The target is a DUF1795 domain-containing protein from unclassified Lachnospiraceae.

Target sequence: MLYKKYRLYNEGIEVMIPSGLKRSTSRFAVQNSFVSDNGRIVVNIARGVSDLTQECLITRMDEYYRKFAKDVPSFDCLKIHKRQFLDDLFGEFRYRSDMMGYQFYNVFILGIYGGRELVVTMQCVQDEAQENERVFDNIADSIRILKKGRDMED

Starting minibinder: KYTKEEKKIIKKAKKEKKKEVKEIKKKLKASKGGSEEELEALESEVLTLQYDIIQIIVFVDLD

Here is the predicted structure of the unmutated complex.
Amino acid sequence: MLYKKYRLYNEGIEVMIPSGLKRSTSRFAVQNSFVSDNGRIVVNIARGVSDLTQECLITRMDEYYRKFAKDVPSFDCLKIHKRQFLDDLFGEFRYRSDMMGYQFYNVFILGIYGGRELVVTMQCVQDEAQENERVFDNIADSIRILKKGRDMED
Amino acid sequence: KYTKEEKKIIKKAKKEKKKEVKEIKKKLKASKGGSEEELEALESEVLTLQYDIIQIIVFVDLD
Repeated sequence: MLYKKYRLYNEGIEVMIPSGLKRSTSRFAVQNSFVSDNGRIVVNIARGVSDLTQECLITRMDEYYRKFAKDVPSFDCLKIHKRQFLDDLFGEFRYRSDMMGYQFYNVFILGIYGGRELVVTMQCVQDEAQENERVFDNIADSIRILKKGRDMED
Repeated sequence: KYTKEEKKIIKKAKKEKKKEVKEIKKKLKASKGGSEEELEALESEVLTLQYDIIQIIVFVDLD
């Protein structure tokens, strides 16, 4: 599978996205959305407005989890774990959902970039989850914070 | 935080998503026994709707 490199937020973040996913118009300027031609895969990388520190990461993850469990139709948690990227810690949960009889496979990732939230969401139709689970792993593992997460020099 | 203009866009987006839920439910009822292509198109519309709801959770309800 071919991947394309994107550099986001004025080269502060690097990510590898499958070439079959095309950059889509975003509702907010801070969002970076990528969608397959048939609309069966959606990836979004966004820097939120809320401040976040490592001490608060787990608490904030719990807030997101509780809200998703309440508001996402038929939320069914599959896995919760941490991801480590050099000096950065990210939280992740994966879940199934069922909306209007259609089932989806979903990934939520929360990290810290420049003292603020970095949110990654990835979703596909459930029938394609087996083949896309590895793709979502590859995307998540490709995320690099190039400057602000490692920059202790002025 | 969000500007006043961004908050207006968010509130409008929530209203639009409620209308879209109704319209897709109507399409789903009308497509009972529909072709595989028609059902796959509705599945993609529902995924887009769920994606938008998730983004509203992230950008509106928790920020």

Every structure and effect described here is computational: a prediction, not an assay, decides each comparison.

The first design combines A13I, I24E and L49R, and the parent sequence is by far the better predicted binder of the two. In the parent, A13 and I24 of the first helix rest on the target's R27 and M100, and L49 of the second helix lies against its M99. The variant cannot be placed reliably on the target, so its contacts are unknown. Putting charges beside two greasy methionines is a plausible cause, though the three swaps cannot be separated.

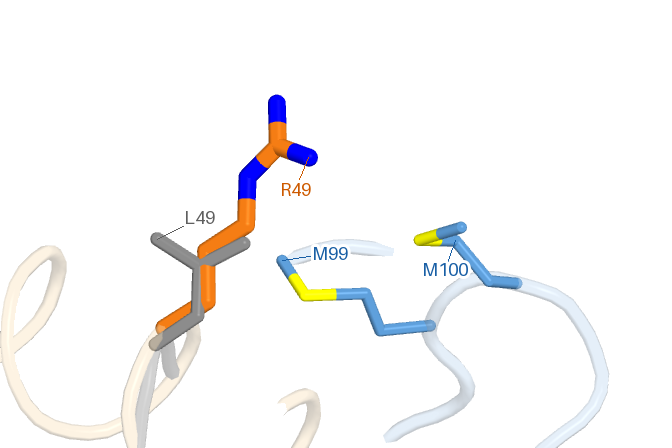
L49R beside the target's M99 and M100, with the old side chain in gray, the new one in orange and target residues in blue. Throughout, dashed lines are the polar contacts of just the one model drawn; the text goes by what most predictions agree on, which may be fewer bonds.

In silico, I54V, V58Y and F59S together should leave affinity about where it is. All three lie late in the second helix. V54 keeps the isoleucine's contact with the target's F68. Y58 gives up F68 but retains the target's Y64 and V119, reaches A46 and T121, and hydrogen-bonds to N44. S59 abandons the phenylalanine's patch on the target, formed by F28, V30, Q31 and A46. Gains and losses may cancel, and the parent sequence stands.

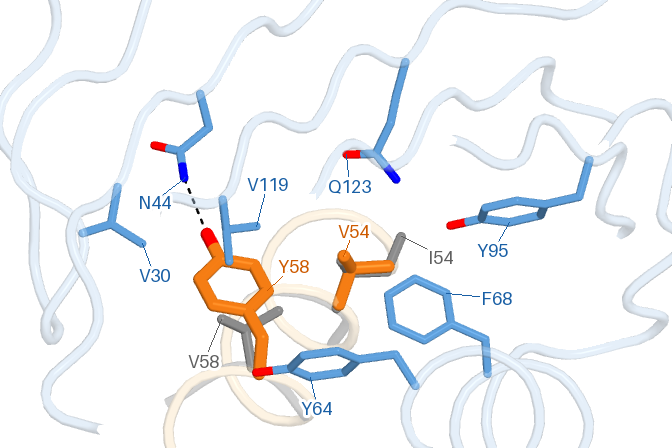
V58Y and I54V among target residues including N44, Y64, F68 and V119.

D63N, at the binder's C-terminus, seems to leave predicted affinity intact. The aspartate forms a salt bridge with the target's R60 but sits near its negative E117. Asparagine forfeits the bridge and the repulsion alike, keeps a hydrogen bond to the target's S50, and adds others to Y64 and E117. The trade appears even, and the swap is not kept.

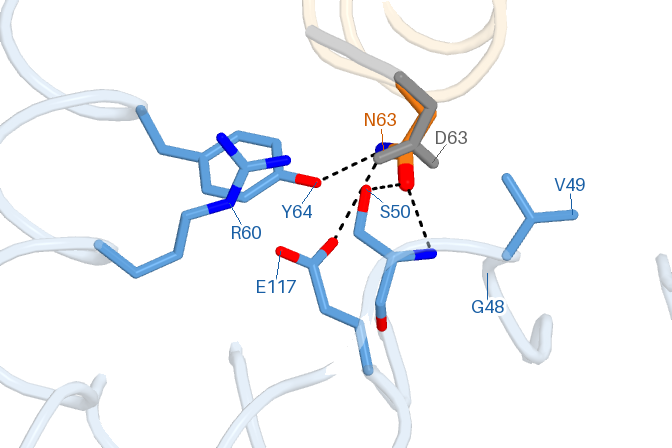
D63N with the target's V49, S50, R60, Y64 and E117.

When Y51S is set against the parent sequence, the predicted advantage in binding goes to the variant. Midway along the second helix, the tyrosine hydrogen-bonds to the target's S33 and N44 and lies on V42, whereas serine keeps only the V42 contact. Nearby, the binder's I54 gains the target's T121, while its Q55 loses hydrogen bonds to Q31 and N44. These changes do not readily explain a gain, but a smaller residue may let the helix settle against the target's strands. Y51S is carried forward.

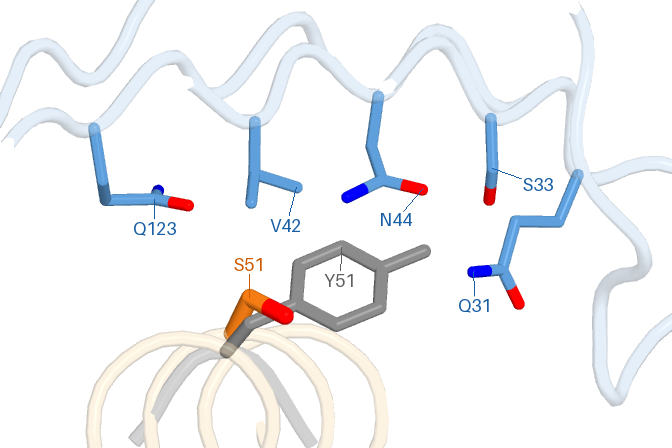
Y51S with the target's Q31, S33, V42, N44 and Q123.

If the binder acquires V58I, the complex is expected to be about as stable as before. Valine now touches only the target's V119, and isoleucine extends to its Y64, F68 and F108. This hydrophobic pocket seems to accept the extra carbon without rewarding it, so valine stays.

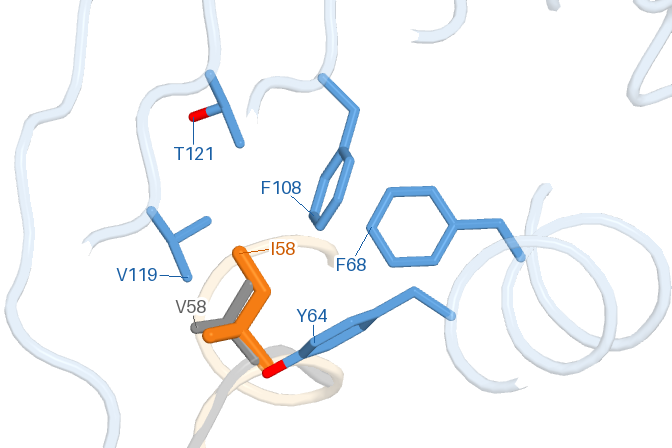
V58I with the target's Y64, F68, F108, V119 and T121.

The next swap is L28V, and it enhances modelled binding. Both side chains reach from the first helix to the target's M100 and Y102, so the contacts do not account for the difference. The shorter valine may simply fit better there. It joins S51 in the parent sequence.

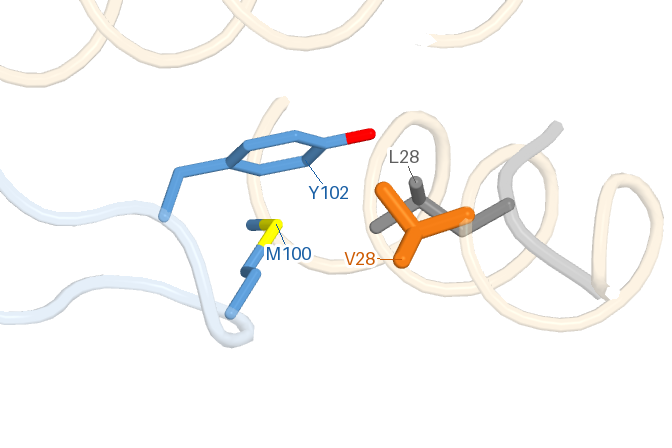
L28V beside the target's M100 and Y102.

Between the parent sequence and a design bearing E16D, S44A and Q50L, the parent is predicted to bind far better. Each swap removes a polar interaction. D16, shorter than glutamate, loses the salt bridge to the target's R27, and A44 has no hydroxyl to bond with the backbone of its N38. L50 lies among the target's M99, M100, Y102 and F104 but cannot make the glutamine's hydrogen bonds to S97 and N106. Stranding those polar partners may be costly, although no single swap can be blamed.

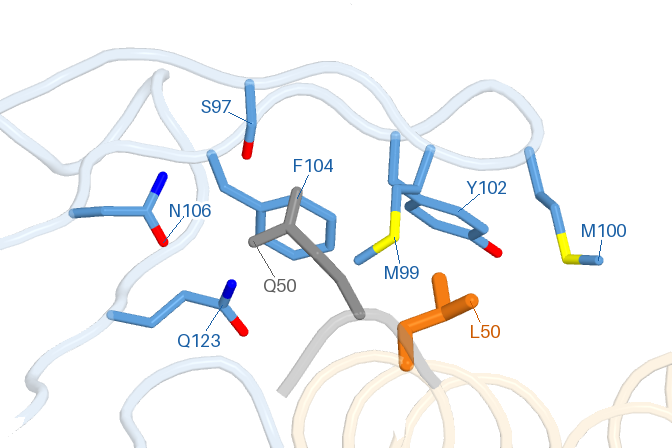
Q50L with target residues including S97, M99, F104 and N106.

V58I returns, now in the parent containing V28, and in silico it should not alter affinity. Isoleucine again adds the target's Y64, F68 and F108 to the valine's contact with V119. The wider contact brings no evident benefit in either background, and the swap is set aside.

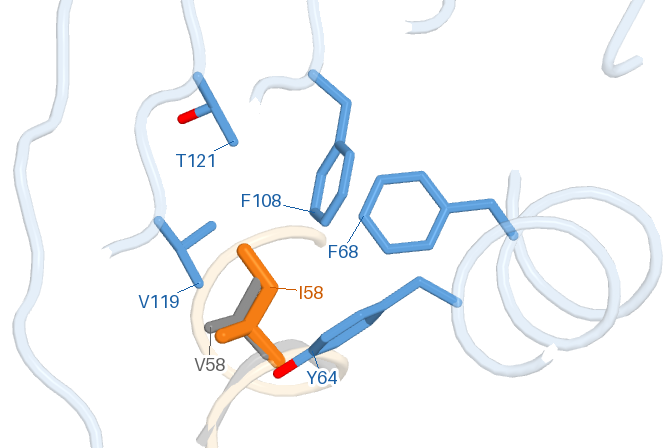
V58I amid the target's Y64, F68, F108, V119 and T121.

K25R appears to preserve computed affinity. Lysine and arginine both lean from the first helix onto the target's M100, presumably through the nonpolar stretch of their side chains. With charge and contact conserved, the parent sequence remains as it is.

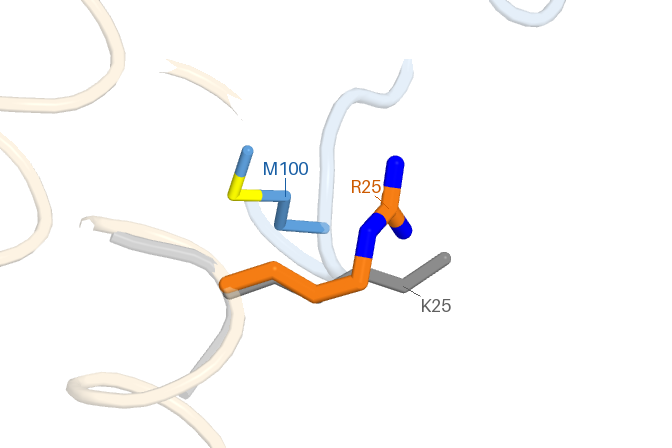
K25R next to the target's M100.

Comparing K1H, K25L and V46T together with the parent sequence gives the parent the advantage in predicted binding. H1 loses the N-terminal lysine's faint contact with the target's V49, and L25 only grazes its M100. In the second helix, T46 keeps the valine's target neighbours, M99, Y102 and F104, but brings a hydroxyl into that largely nonpolar cluster. This mismatch, the weaker hold on M100, or both could be responsible.

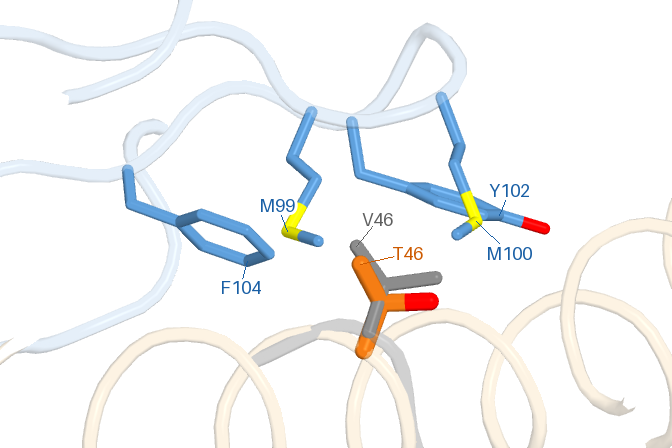
V46T with the target's M99, M100, Y102 and F104.

With S51E, I54R and V58L, the modelled complex becomes much less stable. E51 adds a hydrogen bond to the target's Q123. R54 keeps the target's F68, leaves T121 and Q123, and bonds to Y95 and N106, while L58 fills the pocket much as isoleucine does. The binder's I57 and F59 lose touch with the target's F68 and Q31, respectively. The new bonds may not repay the cost of burying two large charged groups, though the swaps are not tested separately.

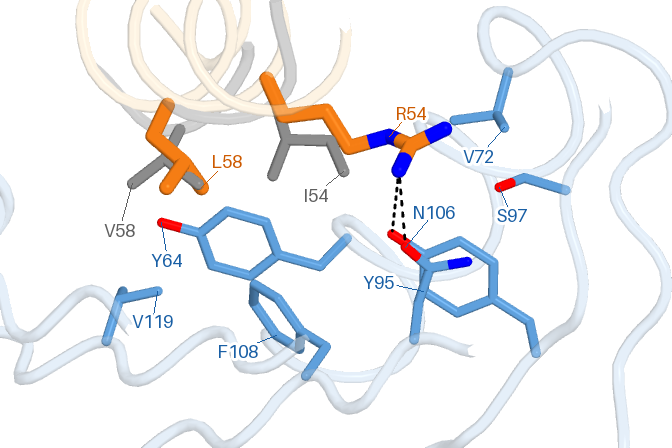
I54R and V58L with target residues including Y64, Y95, N106, F108 and V119.

L62F, at the end of the second helix, leaves predicted binding essentially unaffected. Leucine touches the target's Y64 and E117 and bonds through its backbone to S50. Phenylalanine instead lies along the target helix bearing R60, E63, Y64 and K67. This end of the binder seems to have comparable ways of resting on the target, and leucine is retained.

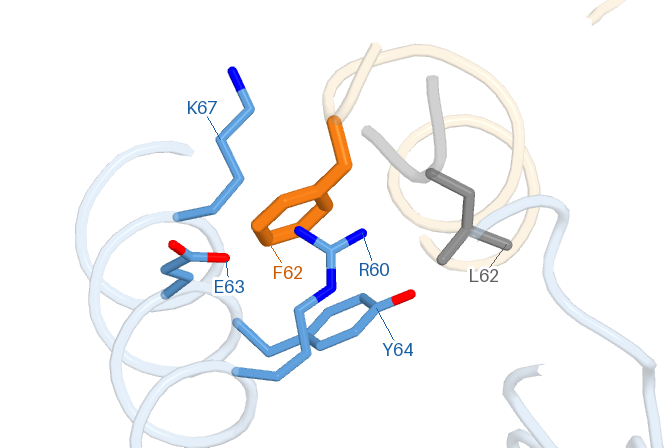
L62F with the target's R60, E63, Y64 and K67, the old binder laid onto the new pose.

Of the parent sequence and a design with E40F, E43R and F59L, neither is the better predicted binder. Position 40, early in the second helix, merely brushes the target's R40 with either residue. E43 pairs with that arginine while lying near the target's D127; R43 reverses the arrangement, pairing with D127 and facing a like charge in R40. Either charge thus finds a partner, which may explain the tolerance. L59 keeps the target's F28 and V30 but loses Q31 and A46. None of the swaps is adopted.

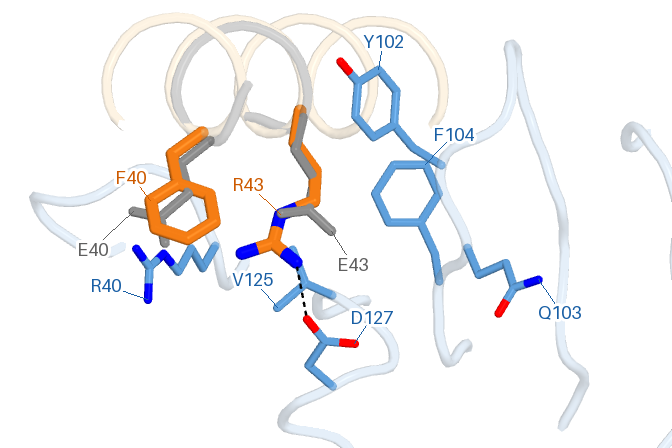
E43R and E40F with target residues including R40, Y102, F104, V125 and D127.

In silico, the combination of K1Y, V46L and V58L should lower affinity. Y1 is as marginal at the target's V49 as the lysine, and L58 again spreads across its pocket. L46 adds the target's M100 to the valine's contacts, yet the binder's L39 and L42 let go of the target's Y102, and its V21 leaves M100. The larger residue at 46 may prop this region open, though the other swaps could contribute.

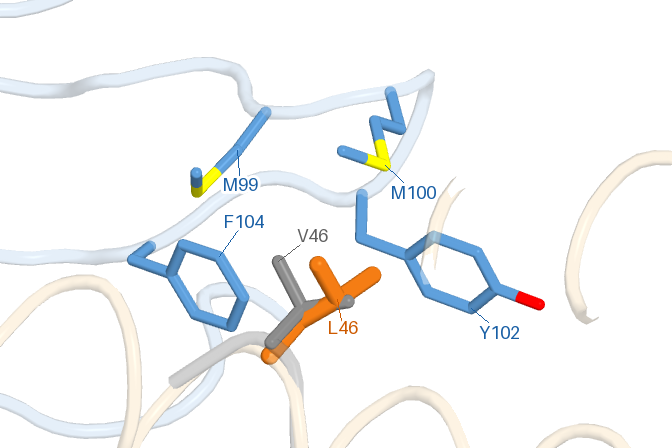
V46L with the target's M99, M100, Y102 and F104.

V28A seems to diminish predicted affinity. Alanine loses the valine's contacts with the target's M100 and Y102. The binder's V21 also leaves M100, and its L39 loses a backbone hydrogen bond to Y102. Since valine outperforms both leucine and alanine, the position appears to need an intermediate size, long enough to reach the target but still compact.

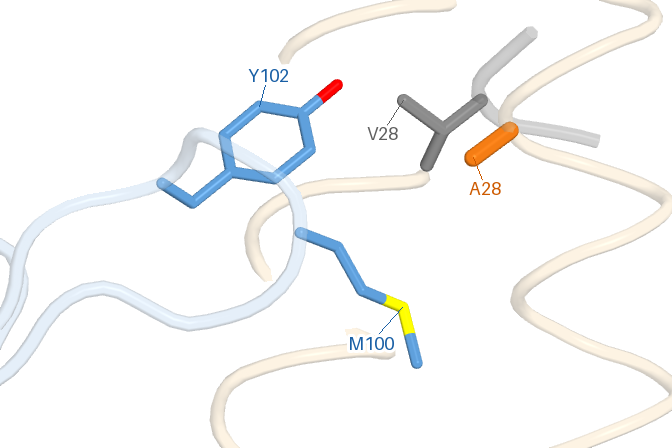
V28A beside the target's M100 and Y102.

Y2V against the parent sequence is a tie in computed binding. Both residues touch the target's V49 from the binder's N-terminal loop, suggesting that the aromatic ring adds little. Tyrosine stays.

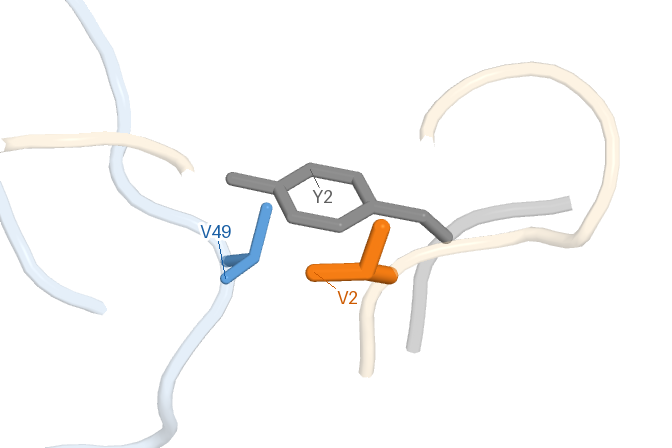
Y2V next to the target's V49.

Should the binder acquire K25R, D52F and D63N, the complex is expected to be more stable. R25 rests on the target's M100 as lysine does. In the second helix, D52 has no lasting target contact, whereas F52 lies against the target's R27, a residue well suited to an aromatic partner. N63 turns a faint contact with the target's S50 into a hydrogen bond and touches V49. The binder's E20 also gains a salt bridge to R27, and its S51 a hydrogen bond to the target's N44. K25R and D63N are each neutral alone, the latter in an earlier parent, which points toward D52F without isolating it. All three are carried forward.

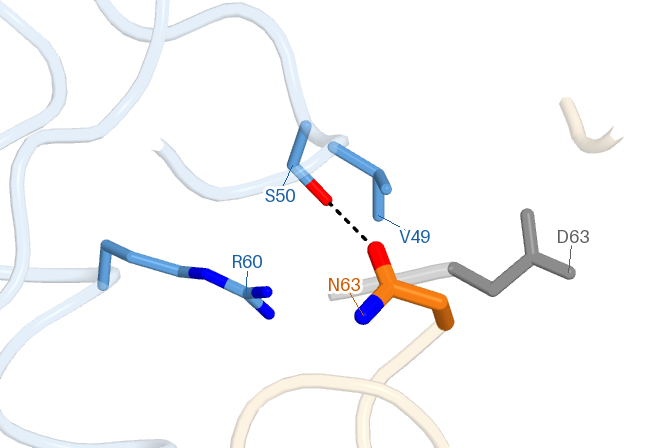
D63N with the target's V49, S50 and R60.

A design with Y2F, S51Y and L62F shows greatly diminished binding in the prediction. F2 loses the target's V49, and F62 adds contact along the target helix at R60 and E63. Y51 recovers the starting tyrosine's contacts with the target's S33, V42 and N44, while the binder's A13, V28 and L39 lose contacts with the target's F28, M100 and Y102, respectively. Because this undoes a favorable swap, and earlier single swaps at 2 and 62 are neutral, bulk at 51 is the likeliest cause, though not a proven one.

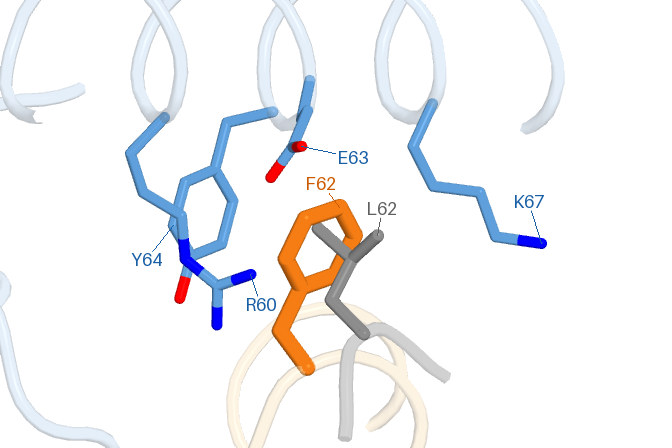
L62F with the target's R60, E63, Y64 and K67.

The best design overall therefore carries K25R, L28V, Y51S, D52F and D63N. It has a confidently modelled interface and is predicted to bind far better than the starting sequence.

Final sequence: KYTKEEKKIIKKAKKEKKKEVKEIRKKVKASKGGSEEELEALESEVLTLQSFIIQIIVFVDLN

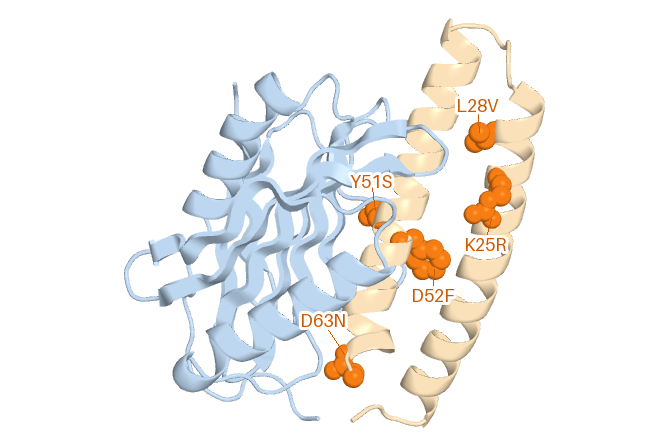
The whole final complex, with the target in pale blue, the binder in pale orange and side chains that differ from the start as orange spheres.

For this target, the predictions favor a binder whose second helix carries most of the interface with nonpolar side chains of measured size. The binder's V46 and L49, with I24 and V28 from the first helix, cover the target's surface from M99 to F104, while I54 and V58 meet the patch around its F68 and V119. The clearest preferences, each supported by single swaps, are for valine over leucine or alanine at 28 and serine over tyrosine at 51. Combined swaps suggest keeping the polar links from the binder's E16, S44 and Q50, and placing an aromatic residue at 52 against the target's R27. Binder positions 2, 43, 58, 59, 62 and 63 tolerate some variation. The predictions argue against bulk at 51 and, less certainly, against charge at 24, 49 or 54 and a larger or more polar residue at 46. Fit appears to matter more here than added contact.